# Design review: a minibinder for an Enterobacterales BON domain-containing protein

The target is a BON domain-containing protein from Enterobacterales; the sequence may be one domain of it.

Target sequence: AKVDGSELVYNEVRQGTPIDLGTASKDAWITTKVRSKLLTSDAVKSANIKVITENGEIFLLGVVTRQEGAAAAKVASETDGAKKVTTAFTWLN

Starting binder design, the first reference: MKKINFREFAEKMREFQRAIEKMADEMRANGGMSREEFRKTLEKFFEEGDEAMAEAAEAEDES

Every structure and every binding effect described here is computed; none has been measured.

## 1. I20A + M27F + R35E

Three changes enter together. On the binder's helix 1, I20 packs against target S36, while M27 only grazes target L39. On helix 2, binder R35 hydrogen-bonds to the backbone of target T40 and pairs its charge with target D42. Binding with I20A + M27F + R35E is predicted to worsen, so the reference stays as it was. The model gives no dependable placement for this variant, so its new contacts can't be read. One plausible factor is E35, which would bring a negative charge towards D42, but the three changes can't be separated.

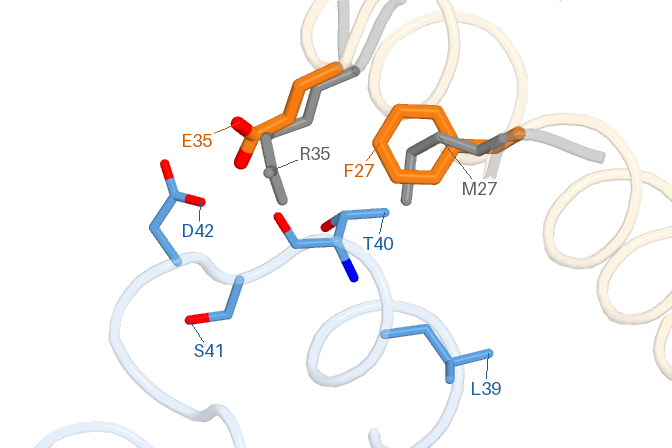
Close-up of R35E and M27F laid onto the earlier design's pose, near target L39, T40, S41 and D42; old side chains are gray, new ones orange and target residues blue. The close-ups each come from a single predicted structure, whose polar contacts are dashed; only those that persist from model to model count as bonds in the text.

## 2. M13V

M13 sits on the binder's helix 1 and packs against target A28 and W29. Checked in silico, M13V looks like a large binder upgrade, and it is carried forward into the new reference. V13 keeps both contacts with a shorter, branched side chain. Nearby, binder F6 and M53 lose contact with target S25, while F6 gains K26 and binder R39 packs on T40. The compact nonpolar side chain probably suits this surface better than the long, flexible methionine.

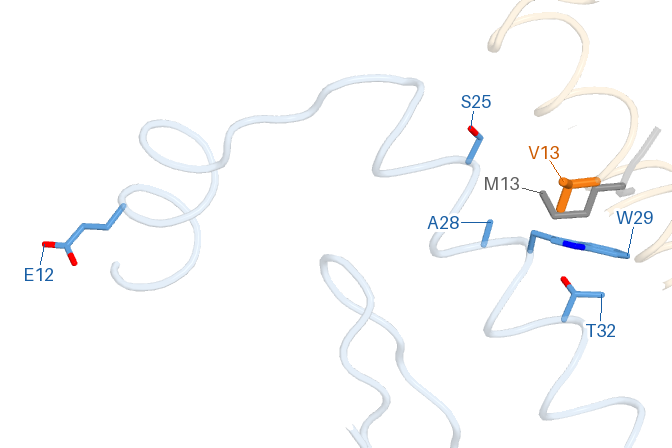
Close-up of M13V with target E12, S25, A28, W29 and T32.

## 3. F16Y + F45I + M53K

F16, on helix 1, packs on target W29. On helix 2, F45 makes only marginal contact with W29, and M53 packs on target K26. Adding F16Y + F45I + M53K to the binder should make binding no different, by prediction, and the reference is kept. Y16 still packs on W29, and I45 still sits at its edge. K53 stays against K26 and gains a salt bridge with target D80. That attraction may be offset by the like charge of K26.

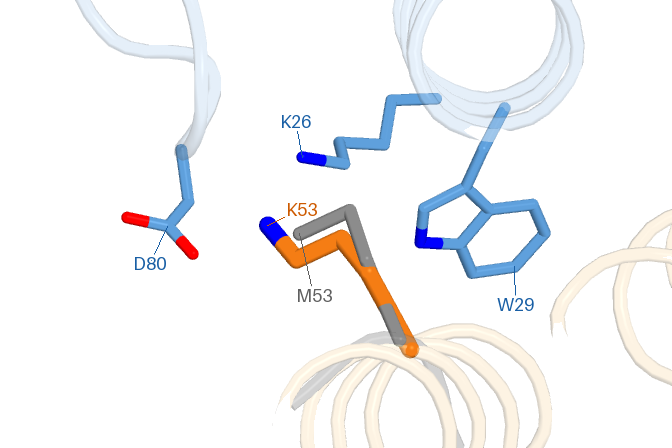
Close-up of M53K with target K26, W29 and D80.

## 4. G49W

G49 lies on the binder's helix 2, where it comes only marginally near target W29. Binding with G49W is predicted to worsen sharply, and the change is dropped. The modelled complex is too uncertain to say what W49 touches. The likeliest reason is size: glycine has no side chain, and tryptophan has the largest of all, so the two surfaces may no longer fit together here.

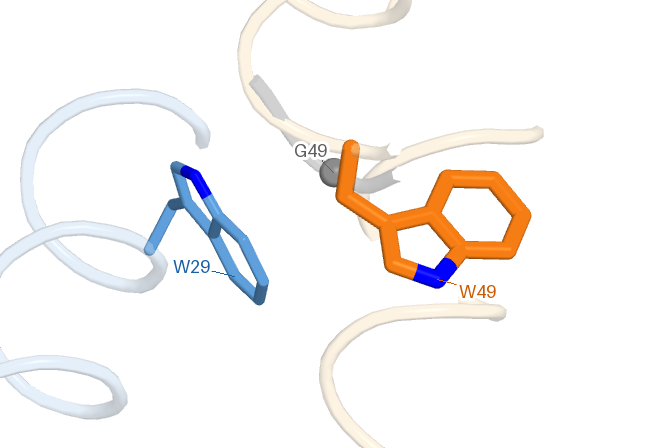
Close-up of G49W with target W29.

## 5. E26R + R39I + M53K

E26, on helix 1, has no steady contact with the target. On helix 2, R39 hydrogen-bonds to the backbone of target T40 and packs on it, and M53 packs on target K26. Checked in silico, E26R + R39I + M53K looks like a wash, and the reference stands. R26 still makes no steady contact. I39 keeps the packing on T40 but can't make the side-chain hydrogen bond, and K53 rests on K26 without the salt bridge seen in round 3. Any gains and losses within the set can't be told apart.

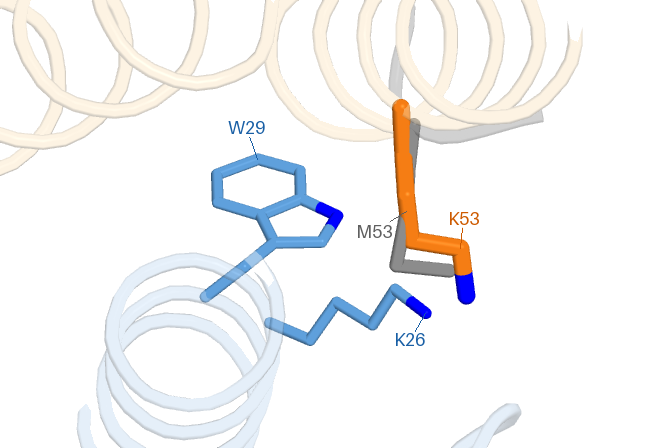
Close-up of M53K with target K26 and W29.

## 6. Q17L

Q17 sits mid-helix 1, packing on target T32 and hydrogen-bonding to it. Adding Q17L to the binder should make binding weaker, according to the prediction, so Q17 stays. L17 makes only slight contact with T32 and the target's own R35, and the binder's R35 stops packing on target T40. Leucine is about as large as glutamine but can't form a side-chain hydrogen bond, and that lost partner for T32 probably explains the drop.

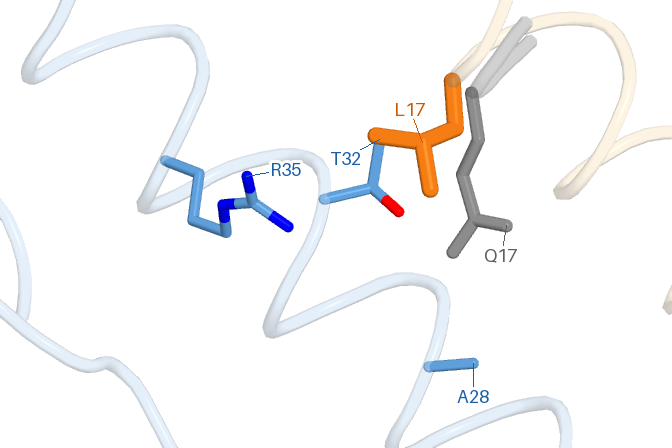
Close-up of Q17L with target A28, T32 and R35.

## 7. F45I

This round tests F45I alone. F45, on helix 2, lies at the margin of target W29. Binding with F45I is predicted to hold, with no clear gain, and the reference keeps F45. I45 has the same marginal contact, although binder R39 loses its hydrogen bond to the backbone of T40. With so little contact at stake, swapping one nonpolar side chain for another probably matters little.

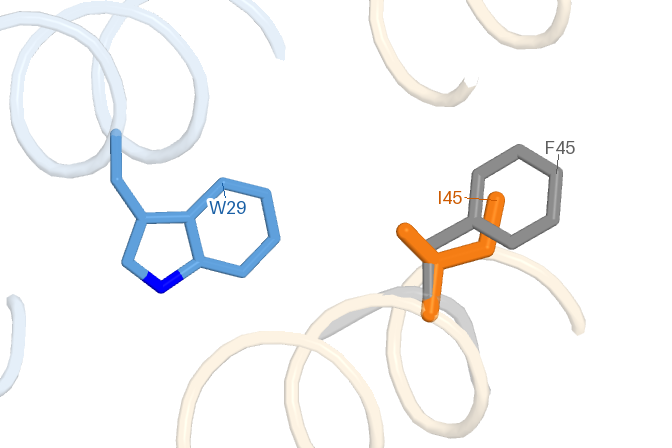
Close-up of F45I with target W29.

## 8. V13I + F16A

Both residues are on helix 1: V13 packs on target A28 and W29, and F16 packs on W29. Checked in silico, V13I + F16A looks like a binder downgrade, and neither change is kept. I13 holds W29 but trades A28 for S25. A16 has no steady contact, and binder R35 no longer packs on T40. Losing the aromatic ring against W29 is a likely cost, though I13 may contribute too.

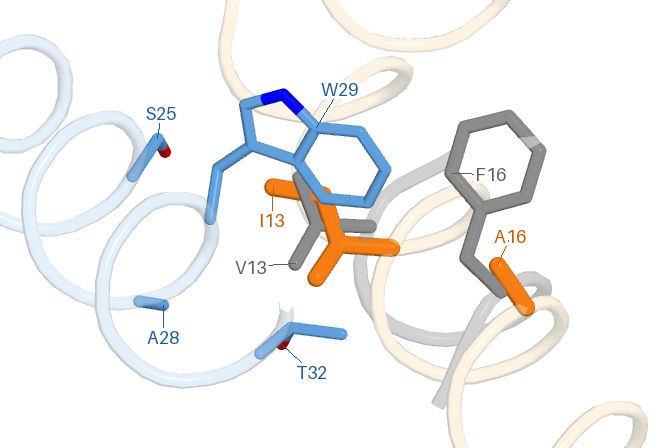
Close-up of V13I and F16A with target S25, A28, W29 and T32.

## 9. V13T

V13 is changed alone this time, from the same packing against target A28 and W29. Adding V13T to the binder should make binding weaker, the prediction says, and V13 remains. T13 touches the same two residues, so the contact pattern alone doesn't explain the result. Threonine is close to valine in size but carries a polar hydroxyl, which is probably less at home against this largely nonpolar patch.

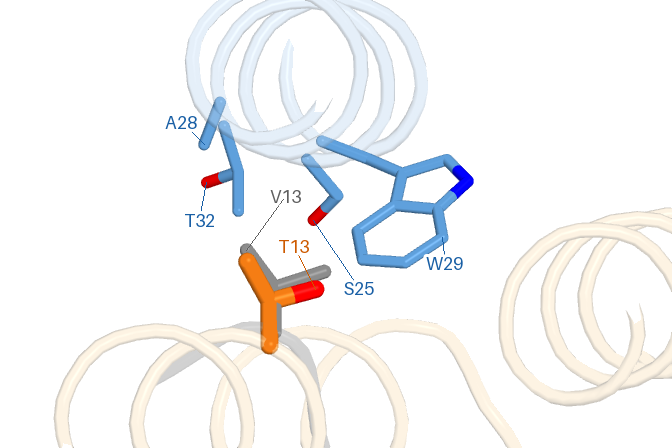
Close-up of V13T with target S25, A28, W29 and T32.

## 10. F46Y + A57E + S63Q

On helix 2, F46 packs on target W29, K33, S36 and K37, while A57 has no steady contact. S63, at the binder's loose C-terminal end, has none either. Binding with F46Y + A57E + S63Q is predicted to improve, and all three changes pass into the new reference. Y46 gives up W29 but hydrogen-bonds to S36 and to the backbone of K37. E57 packs on K26 and forms a salt bridge with it, Q63 touches nothing, and binder F9 now reaches K26. Binder R35 loses its hydrogen bond to T40. The added polar and charged contacts probably help, but the round doesn't show which change matters most.

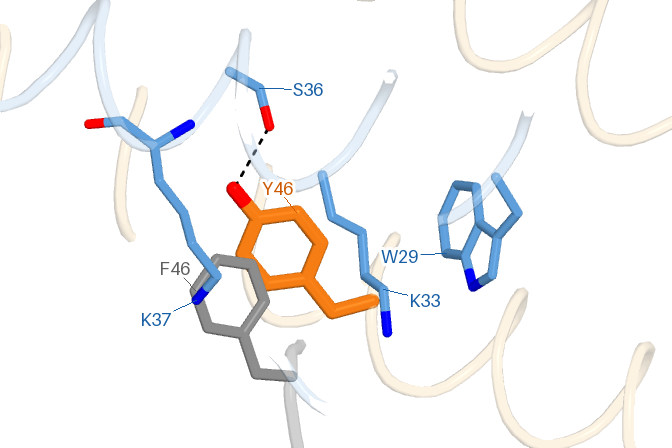
Close-up of F46Y with target W29, K33, S36 and K37.

## 11. F6Y + R7K + F9Y

These three sit near the start of helix 1. F6 packs on target L21, G22 and K26; R7 on target Q15; and F9 on target S25, K26 and W29. Checked in silico, F6Y + R7K + F9Y looks like a severe binder downgrade, and the reference is unchanged. Both tyrosines lose K26, and K7 leaves Q15 for a glancing contact with L21. The added hydroxyls may disturb a mostly nonpolar fit, but the changes can't be ranked against each other.

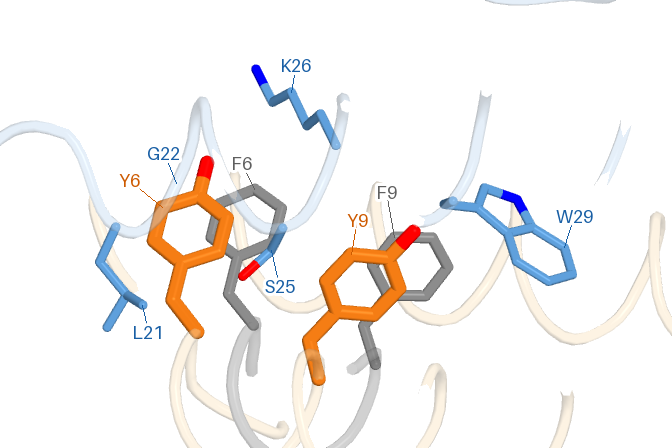
Close-up of F6Y and F9Y with target L21, G22, S25, K26 and W29.

## 12. I20L + E57D

I20, on helix 1, packs on target S36. E57, on helix 2, packs on target K26 and pairs with its charge. Adding I20L + E57D to the binder should make binding weaker, by prediction, and both original residues stay. L20 keeps S36 and adds L39, while D57 keeps the salt bridge but not the packing. Aspartate's shorter side chain may account for that lost packing, though I20L could equally be at fault.

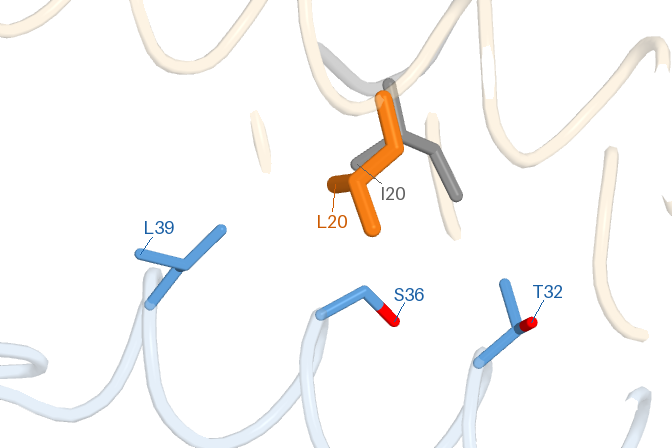
Close-up of I20L with target T32, S36 and L39.

## 13. F9W

F9, on helix 1, packs on target S25, K26 and W29. Here it changes alone. Binding with F9W is predicted to worsen sharply, so F9 is retained. W9 still packs on W29 but loses S25 and K26. Tryptophan is aromatic too, so bulk is the likelier problem: the larger ring system probably doesn't fit the space phenylalanine fills.

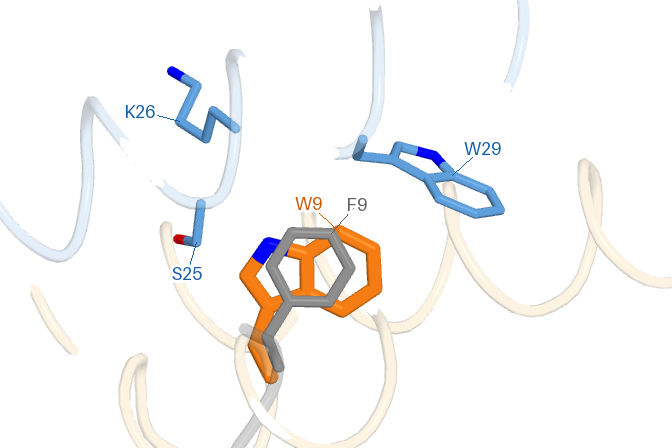
Close-up of F9W with target S25, K26 and W29.

## 14. M1S + K40R

M1 is at the binder's loose N-terminal end and K40 is on helix 2; neither has a steady target contact. Checked in silico, M1S + K40R looks like a binder upgrade, and both changes join the reference. S1 and R40 don't touch the target either. Binder R35 regains its hydrogen bond to the backbone of T40, but nothing in the contacts shows how these changes would bring that about, so the gain remains unexplained.

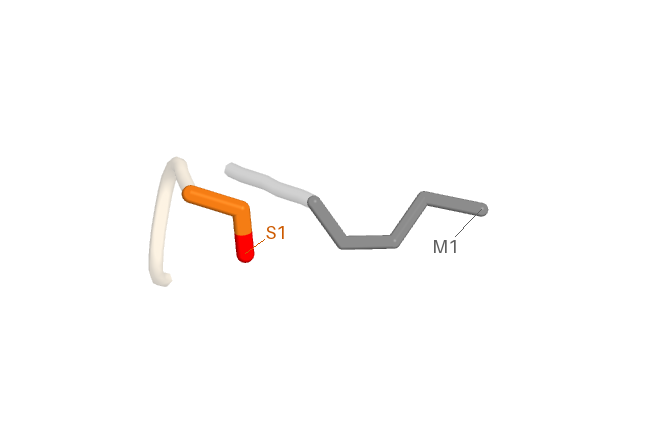
Close-up of M1S, with no target residue close enough to be drawn.

## 15. I4M + E26R

I4 lies in the loop before helix 1, and E26 is on helix 1. Neither has a steady target contact. Adding I4M + E26R to the binder should make binding no different, the prediction suggests, and the reference stands. M4 and R26 also stay clear of the target, which fits the flat result.

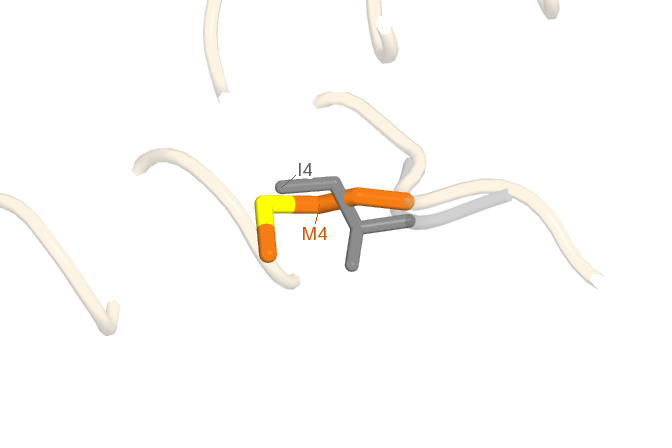
Close-up of I4M, with no target residue close enough to be drawn.

## 16. F45I

F45I returns, now on the updated reference, where F45 on helix 2 still only skims target W29. Binding with F45I is again predicted to hold, and F45 stays. I45 packs a little more firmly on W29, yet this brings no clear benefit, perhaps because the contact remains small.

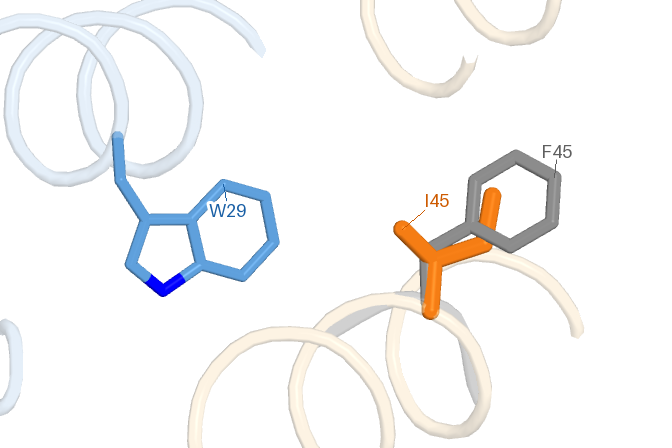
Close-up of F45I with target W29.

## 17. F6Y + F45R + D50E

F6, on helix 1, packs on target L21, G22 and K26. On helix 2, F45 skims W29, while D50 hydrogen-bonds to W29 and forms a salt bridge with K33, despite lying near the like-charged D80. Checked in silico, F6Y + F45R + D50E looks like a binder downgrade, and the reference is kept. Y6 again loses K26, R45 still skims W29, and E50 keeps all of D50's contacts. Binder R35 loses its hydrogen bond to T40, and E57 its packing on K26. The loss can't be assigned to one change.

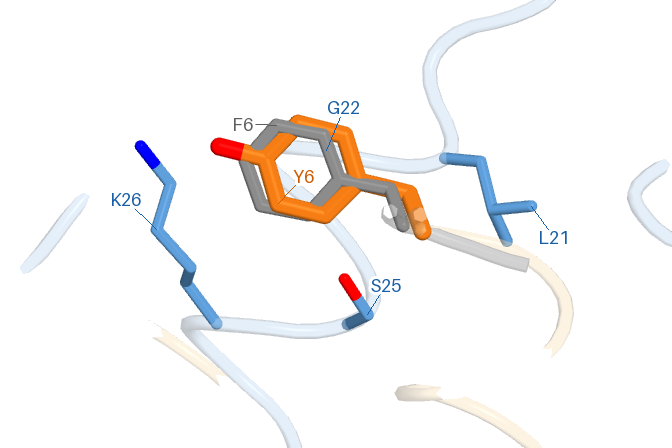
Close-up of F6Y with target L21, G22, S25 and K26.

## The final design

The best design is the reference set in round 14. It carries M1S, M13V, K40R, F46Y, A57E and S63Q, and is predicted to bind far better than the start.

Final binder sequence: SKKINFREFAEKVREFQRAIEKMADEMRANGGMSREEFRRTLEKFYEEGDEAMAEAEEAEDEQ

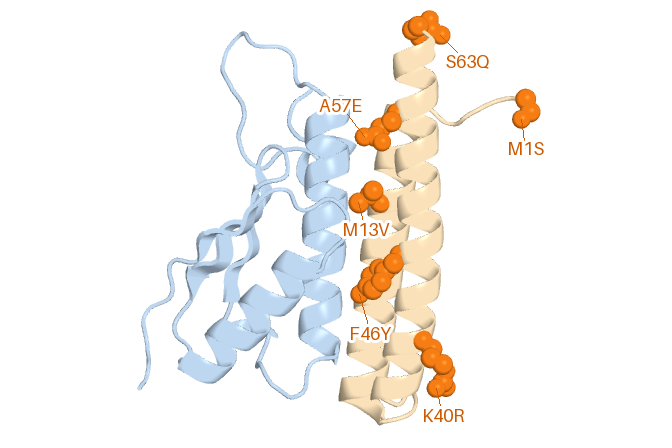
The whole final complex, with the target pale blue, the binder pale orange, and the side chains that differ from the start as orange spheres.

## What this target wants from a binder

The predictions favor a nonpolar face on helix 1, set against target L21, A28 and W29. Position 9 wants phenylalanine: tryptophan alone is strongly disfavored, and tyrosine appears only in a failed set. Position 13 wants valine over methionine or threonine. F6 is best left alone, since tyrosine there features in two losing sets. Position 16 seems to want an aromatic ring, and I20 has no proven substitute. Within this face, Q17 earns its place by hydrogen-bonding to T32.

Helix 2 calls for more polarity and charge. An acid at position 57 can pair with K26, and D50 with K33, while R35 suits D42 and the T40 backbone. Y46 offers hydrogen bonds, though its benefit was never isolated. Position 45 tolerates phenylalanine or isoleucine, and position 53 appears to accept methionine or lysine.

Avoid bulk at G49, and avoid giving up Q17's hydrogen bond for a purely nonpolar side chain. Be wary, too, of acid near D42.